# Shaping a minibinder for the thioesterase THEM4

The starting design is a 90-residue minibinder that rests its first helix and first strand against the acyl-coenzyme A thioesterase THEM4 from Bacillales. Every structure and outcome here is computed, and none is measured.

Target sequence: MNKHLNELFKACIENATEEELEVLTSVLSGFQKKQKQINSSYIGGLLHMERTIHDEICELTVPLSPLLHNSLGIVHGGMTATVIDSAMGTLANSLLPDGFSAVTTQLNIHYLSIGNGEFLQCKAHIDHKGTKTMVISADVYRSDKKKIAQATGSFFIIKKKNQ

Starting design: MSEGEKRLETALAALTIKNGAIAVALERYGEKAQAIQIEVTPEKIPDPDGNGVQLHAKVTVWLKDGTVETKKYNFYPSDSAEEILKKLKQ

In silico complex, binder last:
């Protein structure tokens, strides 16, 4: 029946290292978070994003694991960028009425220190909200509170299609 | 369960514990935390029912006032995500 799929699954786990098992469980459980609507996007689920908004600040936390590492064993700069964009986008969309959405038009990032530790925390705040555009700033911290990145982003406000 | 599937179950539980501990520590301490560390260590144990692993979790928080707080927990690979989170909140 699904002989090939079963053989693939066995191959992934039977001789896996502890690191490989950690990555595999993170991928599978993260995918389920989207399926269960705990996260609204597959990337959000796969990165195990947790977010809160209060006082027009978005705090987004991502646990670190080998899934997020580059070949040097530190956080991939693209993963930091994804965390930043998600935090800013979450904040931008929270400030809009139903039927509107914000899309990223520019993202500028300064990488200040390596990413390591237990998690990253991104804090995004609004700089400007106009009728068609927003400007948002964000900072990314490690679990020891060291700042690893700072960013600004620009967003364009669009009207959603009825669905 | 196969040995590979048992190892995967243990790895999933360890991940759930680590991520849950991060979330609980951030909620409990917030801006007061200077640093957070989570250690999850499996221990092989005798178990006639075939579940021979216990997971030891140690959560350490360094606070801005200089205090260090440590909490320790024990879990089993078969614990649900809900059970794990509930215990971490205690």
């Amino acid at each position: 029946m699904n002989k090939h799929l079963n053989e693939l699954f066995k191959a992934c786990i039977e001789n896996a290292t502890e690191e490989e098992l950690e990555v595999l469980t993170s991928v599978l459980s993260g995918f389920q978070k989207k399926q269960k609507q705990i996260n609204s996007s597959y990337i959000g689920g796969l990165l195990h994003m947790e977010r809160t908004i209060h006082d027009e600040i978005c705090e987004l936390t991502v646990p670190l694991s080998p899934l997020l590492h580059n070949s040097l064993g530190i956080v991939h700069g693209g993963m930091t960028a994804t965390v930043i964009d998600s935090a800013m986008g979450t904040l931008a969309n929270s400030l809009l009425p139903d039927g509107f959405s914000a899309v990223t038009t520019q993202l500028n990032i300064h990488y200040l220190s390596i990413g390591n530790g237990e998690f990253l925390q991104c804090k995004a705040h609004i700089d400007h909200k106009g009728t068609k555009t927003m400007v948002i700033s964000a900072d990314v911290y490690r679990s020891d509170k060291k700042k690893i990145a700072q960013a600004t982003g620009s967003f364009f406000i669009i009207k959603k299609k009825n669905q | 369960m196969s040995e590979g599937e048992k190892r995967l179950e243990t790895a999933l539980a360890a991940l759930t514990i680590k991520n849950g501990a991060i979330a609980v520590a951030l909620e409990r301490y917030g801006e007061k935390a200077q640093a957070i560390q989570i250690e999850v260590t499996p221990e092989k144990i005798p178990d006639p029912d075939g579940n021979g692993v216990q997971l030891h979790a140690k959560v350490t928080v360094w606070l801005k006032d200089g205090t260090v707080e440590t909490k320790k927990y024990n879990f089993y690979p078969s614990d649900s995500a809900e059970e794990i989170l509930k215990k971490l909140k205690q």

Early in binder helix 1, Arg7, Leu8, Ala11, Leu12 and Leu15 face a helical patch of the target that includes Phe9, Leu21 and Thr25. Further along, binder Asn19, Ile22 and Leu26 reach the target's sheet around Pro63 and Phe119. In strand 1, the backbones of binder Ile36 and Ile38 hydrogen-bond to target loops. This design is the first running best, and all edits are to the binder.

## Helix 1 and strand 1

Problem: How does p.Ala11Gln + p.Glu31Thr + p.Ile36Asn, spread over helix, loop and strand, compare with the start?

Solution: The mutant ranks far worse and cannot be placed reliably on the target. In the running best, Ala11 sits against target Leu21, Glu31 pairs with target Lys123 despite the like charge of nearby Glu59, and Ile36 covers target Phe119. Crowding, a lost charge pair or a polar group against an aromatic ring could each contribute.

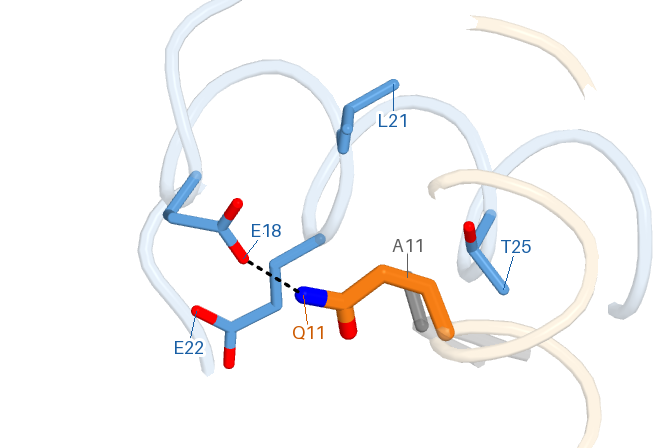
Binder edit p.Ala11Gln, with the old side chain gray, the new one orange, and target Glu18, Leu21, Glu22 and Thr25 blue. Dashes in these pictures mark polar contacts in a single prediction; some don't hold up in repeat predictions, and the text doesn't count them.

Problem: What follows from p.Glu5Thr + p.Ala35Ser + p.Gln37Met?

Solution: These edits are predicted to be strongly deleterious. Helix residue Glu5 leans on target Ile13, which Thr5 only grazes. In the strand, Ser35 still meets target Asp144, and position 37 stays at the fringe of target Glu118. Such small differences do not explain the large drop.

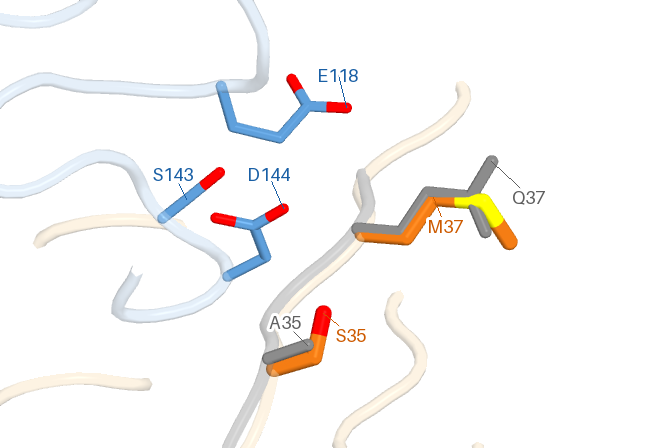
Edits p.Ala35Ser + p.Gln37Met beside target Glu118, Ser143 and Asp144.

Problem: Where does the helix mutant p.Arg7Ala + p.Lys18Leu + p.Glu27Lys rank?

Solution: Far lower, with no dependable binding arrangement. Arg7 forms a salt bridge with target Glu18, hydrogen-bonds to the backbone of target Ala16 and lies against target Leu21. Lys18 and Glu27 have little or no contact here, so losing arginine is the likeliest cause, though it is not isolated.

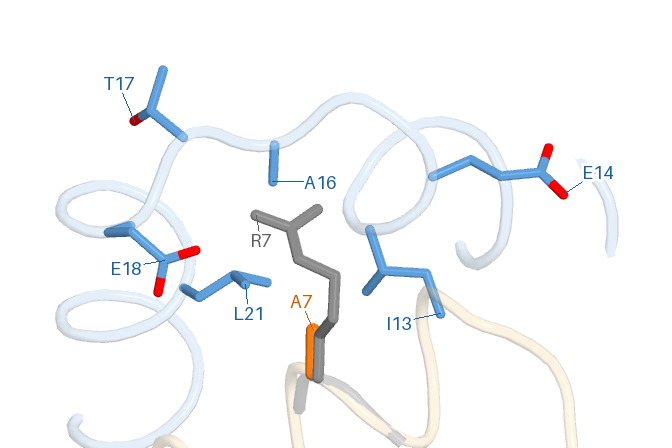
Edit p.Arg7Ala, overlaid on the earlier pose, near target Ala16, Glu18 and Leu21.

Problem: What does p.Glu5Leu + p.Leu8Lys + p.Ala35Ile do?

Solution: By the model, this mutant is much less likely to bind, and its placement is uncertain. Leu8 nestles among target Phe9, Ile13, Leu24 and Thr25, a largely nonpolar site where a charge is probably costly. The edits at position 5, by target Ile13, and position 35, by target Asp144, may also matter.

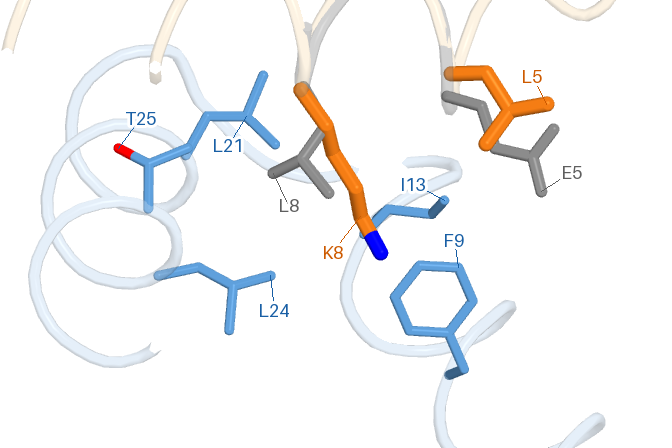
Edits p.Glu5Leu + p.Leu8Lys, overlaid on the earlier pose, with target Phe9, Ile13 and Leu24.

## The target's loops and the middle of helix 1

Problem: How does the strand edit p.Ile38Gln fare?

Solution: It ranks worse. Gln38 hydrogen-bonds to target Glu118 but lacks isoleucine's packing there. Binder Ile22 and Ala35 also lose their contacts with target Pro63 and Asp144, and Ile36 loses its backbone bond to target Ser143. A beta-branched side chain, which favors strand geometry, may help keep this edge aligned.

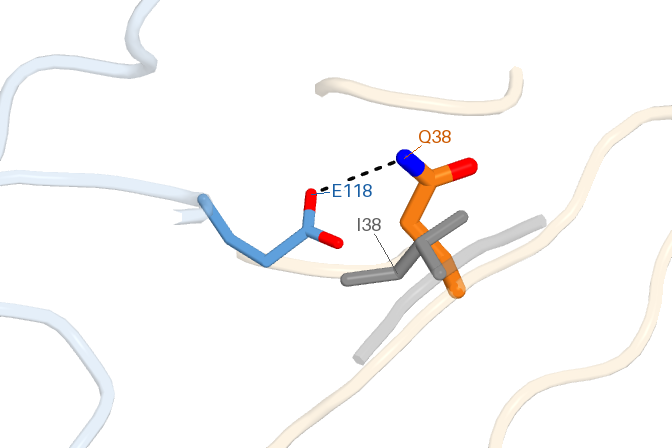
Edit p.Ile38Gln next to target Glu118.

Problem: What is the effect of p.Asn19His, in helix 1?

Solution: It is expected to enhance affinity, and the mutant becomes the running best. Asn19 rests on target Pro63, while His19 keeps that contact and also reaches target His48. The larger, flat ring plausibly fills space that the amide leaves open.

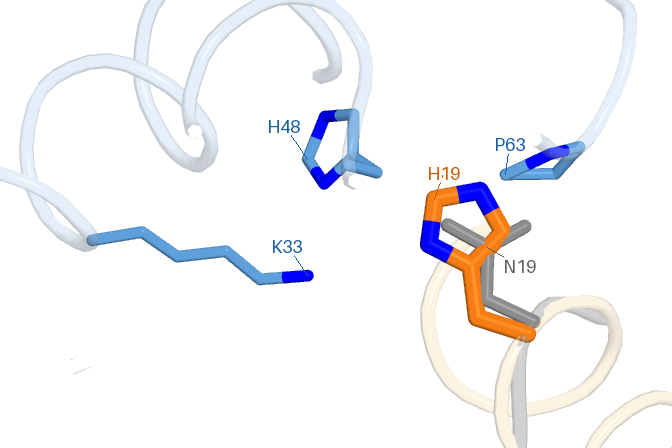
Edit p.Asn19His among target Lys33, His48 and Pro63.

Problem: What comes of adding a negative charge to the strand with p.Gln34Glu?

Solution: The edit is predicted to be neutral and is not kept. Both side chains merely brush target Ser143, Asp144 and Lys145, so the charge apparently finds no firm partner.

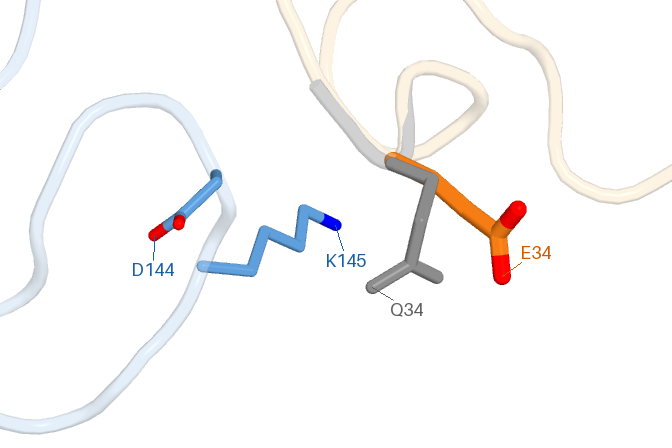
Edit p.Gln34Glu near target Asp144 and Lys145.

Problem: How does that edit fare within p.Leu15Gln + p.Gln34Glu + p.Ala35Lys?

Solution: The mutant ranks higher, and all three edits join His19 in the running best. Where Leu15 simply touches target Ser26, Gln15 hydrogen-bonds to that residue's backbone and to target Thr25 and Ser29. Glu34 remains peripheral, Lys35 meets target Asp144 as alanine does, and Leu8 loses contact with target Ile13. An amide suits this hydroxyl-rich surface and may explain the gain, but its share cannot be separated.

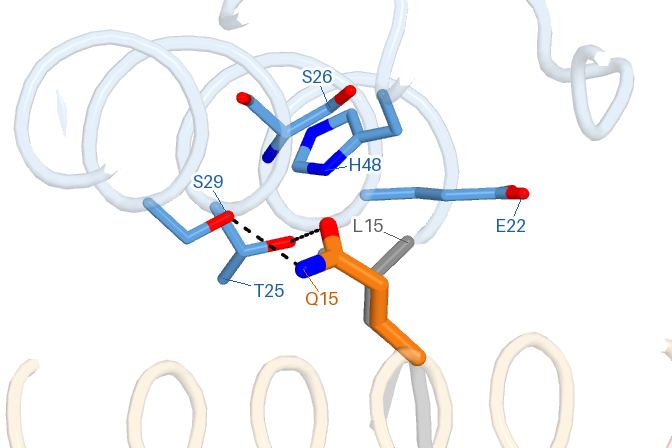
Edit p.Leu15Gln facing target Thr25, Ser26 and Ser29.

## Along the target's helical patch

Problem: Where does p.Ala11Ser + p.Gln15His + p.Ile38Val stand against the running best?

Solution: It ranks far worse. Ser11 adds hydrogen bonds to target Thr25 and the target Leu21 backbone, and Val38 keeps the backbone bond to target Glu118. His15 presses against target Thr25, Ser26 and His48 but hydrogen-bonds only to Ser29. Binder Leu8 leaves target Thr25, and binder Ile22 trades target Pro63 for Glu118. The helix may sit less well despite the new bonds.

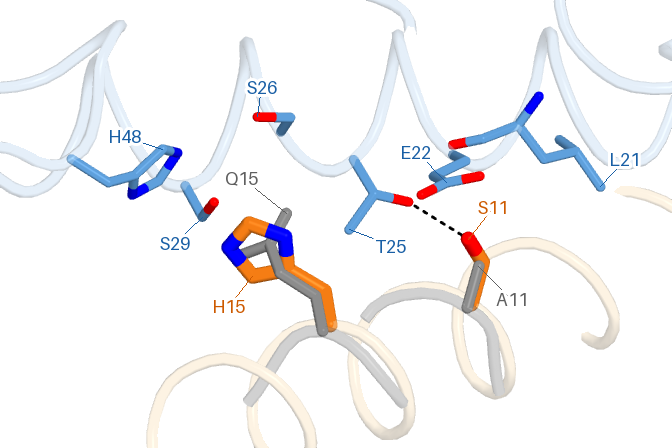
Edits p.Ala11Ser + p.Gln15His with target Leu21, Thr25, Ser29 and His48.

Problem: What does p.Arg7Ile do by itself?

Solution: It is expected to reduce affinity. Isoleucine still touches target Leu21 but cannot reproduce the salt bridge to target Glu18 or the bond to target Ala16. Nearby, Leu8 slips off target Leu24 and Thr25, and Ala11 moves from target Leu21 to Thr25. Arginine's charged tip seems to anchor this end of the helix.

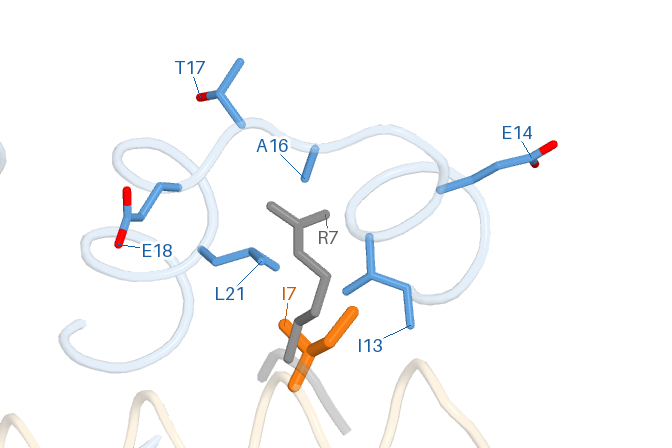
Edit p.Arg7Ile beside target Ala16, Glu18 and Leu21.

Problem: How does p.Gln15Asn + p.Glu34Lys + p.Ile38Val compare?

Solution: The mutant ranks lower. The shorter Asn15 bonds to target Thr25 and the target Glu22 backbone, giving up target Ser26 and Ser29. Contacts at positions 34 and 38 are unchanged. Binder Leu8 and Ile22 gain contact with target Ile13 and Glu118, but binder Lys18 and Glu31 lose the salt bridges they make to target Glu118 and Lys145 in the running best. Glutamine's reach may matter, although no edit is isolated.

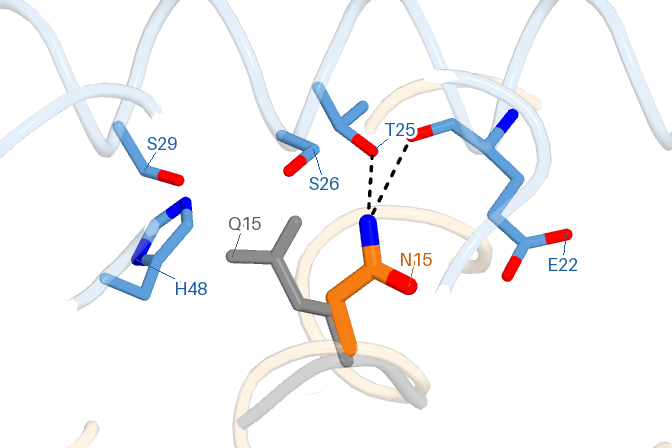
Edit p.Gln15Asn opposite target Glu22, Thr25, Ser26 and Ser29.

## Around target Glu118 and Phe119

Problem: What happens when p.Ile36Leu swaps isomers in the strand?

Solution: The mutant ranks about the same, so Ile36 stays. Leucine preserves the packing against target Phe119 and the backbone bond to target Ser143, while Ile38 gains packing against target Glu118. Either nonpolar shape appears to serve.

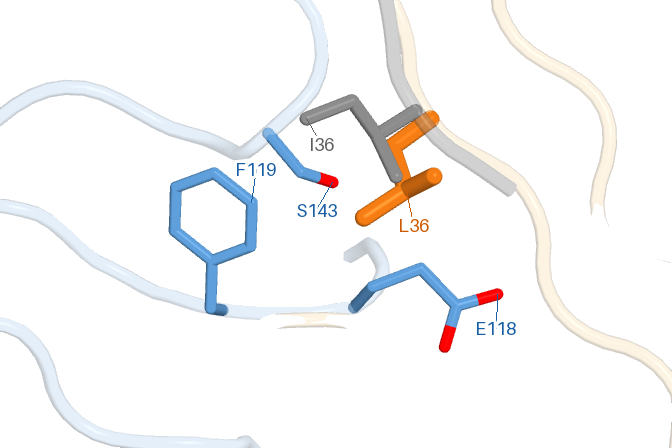
Edit p.Ile36Leu with target Glu118, Phe119 and Ser143.

Problem: What is predicted for p.Arg7Ala + p.Leu8Val + p.Lys18Glu, all in helix 1?

Solution: The combination is predicted to be severely deleterious, and no trustworthy complex emerges. Alanine removes Arg7's polar bonds, and valine may underfill Leu8's site. Lys18 bonds to the backbone of target Leu64 and pairs with target Glu118, which would probably repel a glutamate. Any of these could contribute.

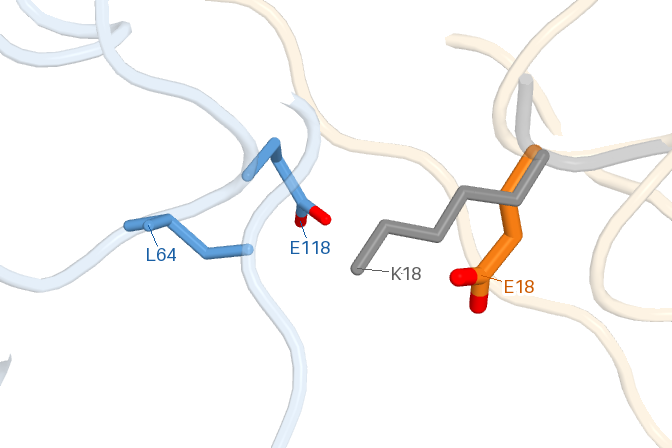
Edit p.Lys18Glu, overlaid on the earlier pose, near target Leu64 and Glu118.

Problem: And p.Ile22Lys, one helical turn further on?

Solution: The model makes this mutant far less likely to bind and cannot settle where it sits. Ile22 lies against the rings of target Pro63 and Phe119, where lysine would presumably bury a charge on a nonpolar surface.

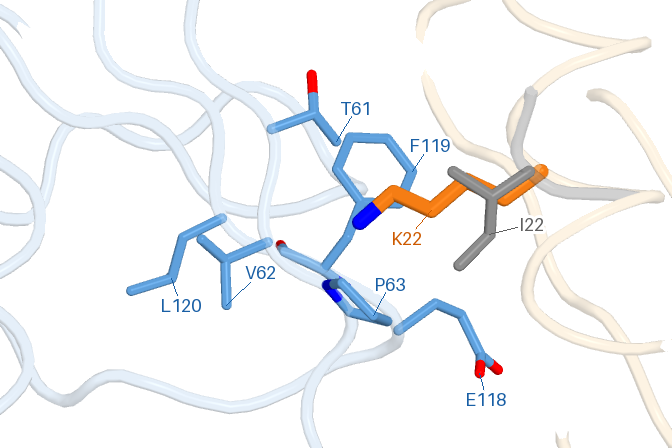
Edit p.Ile22Lys, overlaid on the earlier pose, with target Thr61, Pro63 and Phe119.

## The strand's rim and the helix face

Problem: Does shortening a strand side chain with p.Glu34Asp change the ranking?

Solution: It ranks about level, and Glu34 stays. Either acid only skims target Ser143, Asp144 and Lys145, consistent with a position that contributes little.

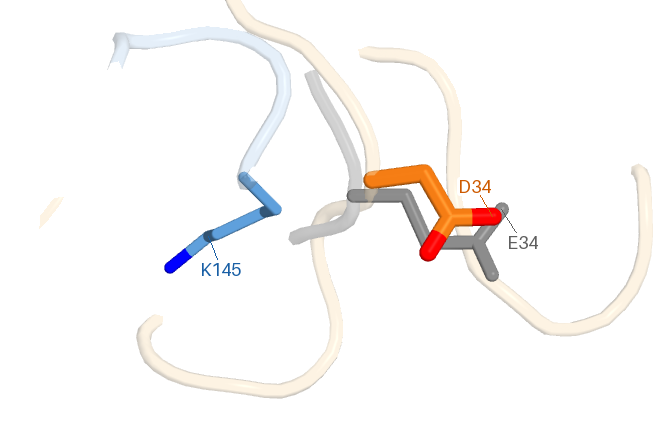
Edit p.Glu34Asp near target Lys145.

Problem: How does the helix take an aromatic ring, through p.Leu8Phe?

Solution: Predicted affinity is essentially unchanged, and Leu8 stays. Phenylalanine keeps the contacts with target Phe9, Leu24 and Thr25 and extends to target Leu28. The site seems to accept extra nonpolar bulk without rewarding it.

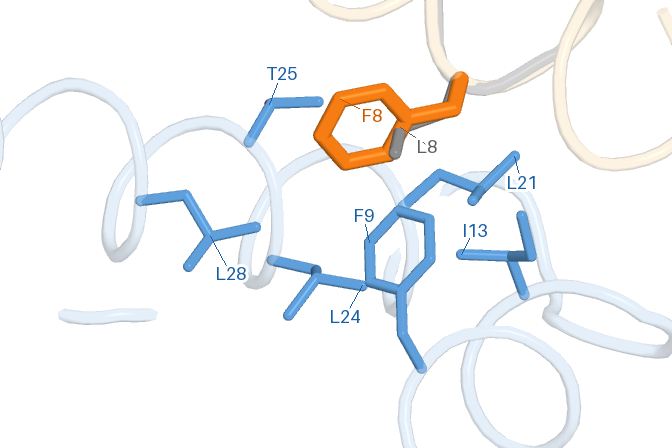
Edit p.Leu8Phe among target Phe9, Leu24, Thr25 and Leu28.

Problem: What results from p.Gln15Leu + p.His19Ala + p.Gln90Asn?

Solution: The mutant ranks far lower and has no reliable placement. Leucine cannot form Gln15's hydrogen bonds, and alanine lacks the ring that spans target His48 and Pro63. Terminal Gln90 makes no lasting contact. Earlier designs sit on the target with Leu15, so trimming position 19, alone or in combination, probably matters.

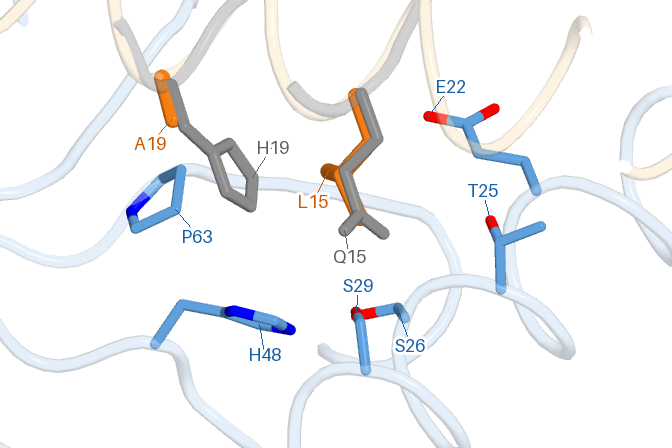
Edits p.Gln15Leu + p.His19Ala, overlaid on the earlier pose, with target Thr25, Ser29, His48 and Pro63.

## The whole interface

The overall best design carries p.Leu15Gln + p.Asn19His + p.Gln34Glu + p.Ala35Lys. It ranks far better than the start, and its interface is predicted with confidence.

Final design: MSEGEKRLETALAAQTIKHGAIAVALERYGEKAEKIQIEVTPEKIPDPDGNGVQLHAKVTVWLKDGTVETKKYNFYPSDSAEEILKKLKQ

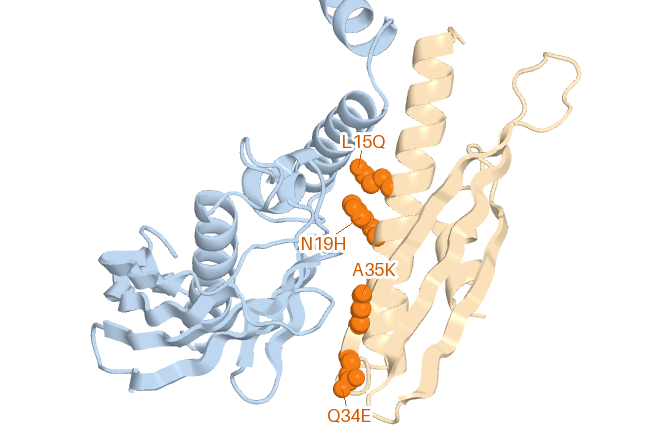
The final complex, with the target pale blue, the binder pale orange and the side chains that differ from the start as orange spheres.

The predictions favor a helix that matches each target patch in turn. Nonpolar side chains suit binder position 8, where leucine or phenylalanine meets target Phe9 and Leu24, and position 22, where isoleucine covers target Pro63 and Phe119. Arg7 is favored opposite target Glu18, and His19 against target His48 and Pro63. With support only from combined edits, the predictions also favor a small Ala11, a hydrogen-bonding Gln15 facing target Thr25, Ser26 and Ser29, and a positive Lys18 beside target Glu118.

In the binder's strand, they favor isoleucine or leucine at 36 and isoleucine over glutamine at 38, with the backbone bonds to target Ser143 and Glu118 intact. Position 34 accepts glutamine, glutamate or aspartate. The changes they disfavor are those that put charge into the nonpolar sites, strip away Arg7's polar bonds, or gain a local hydrogen bond while loosening the packing elsewhere.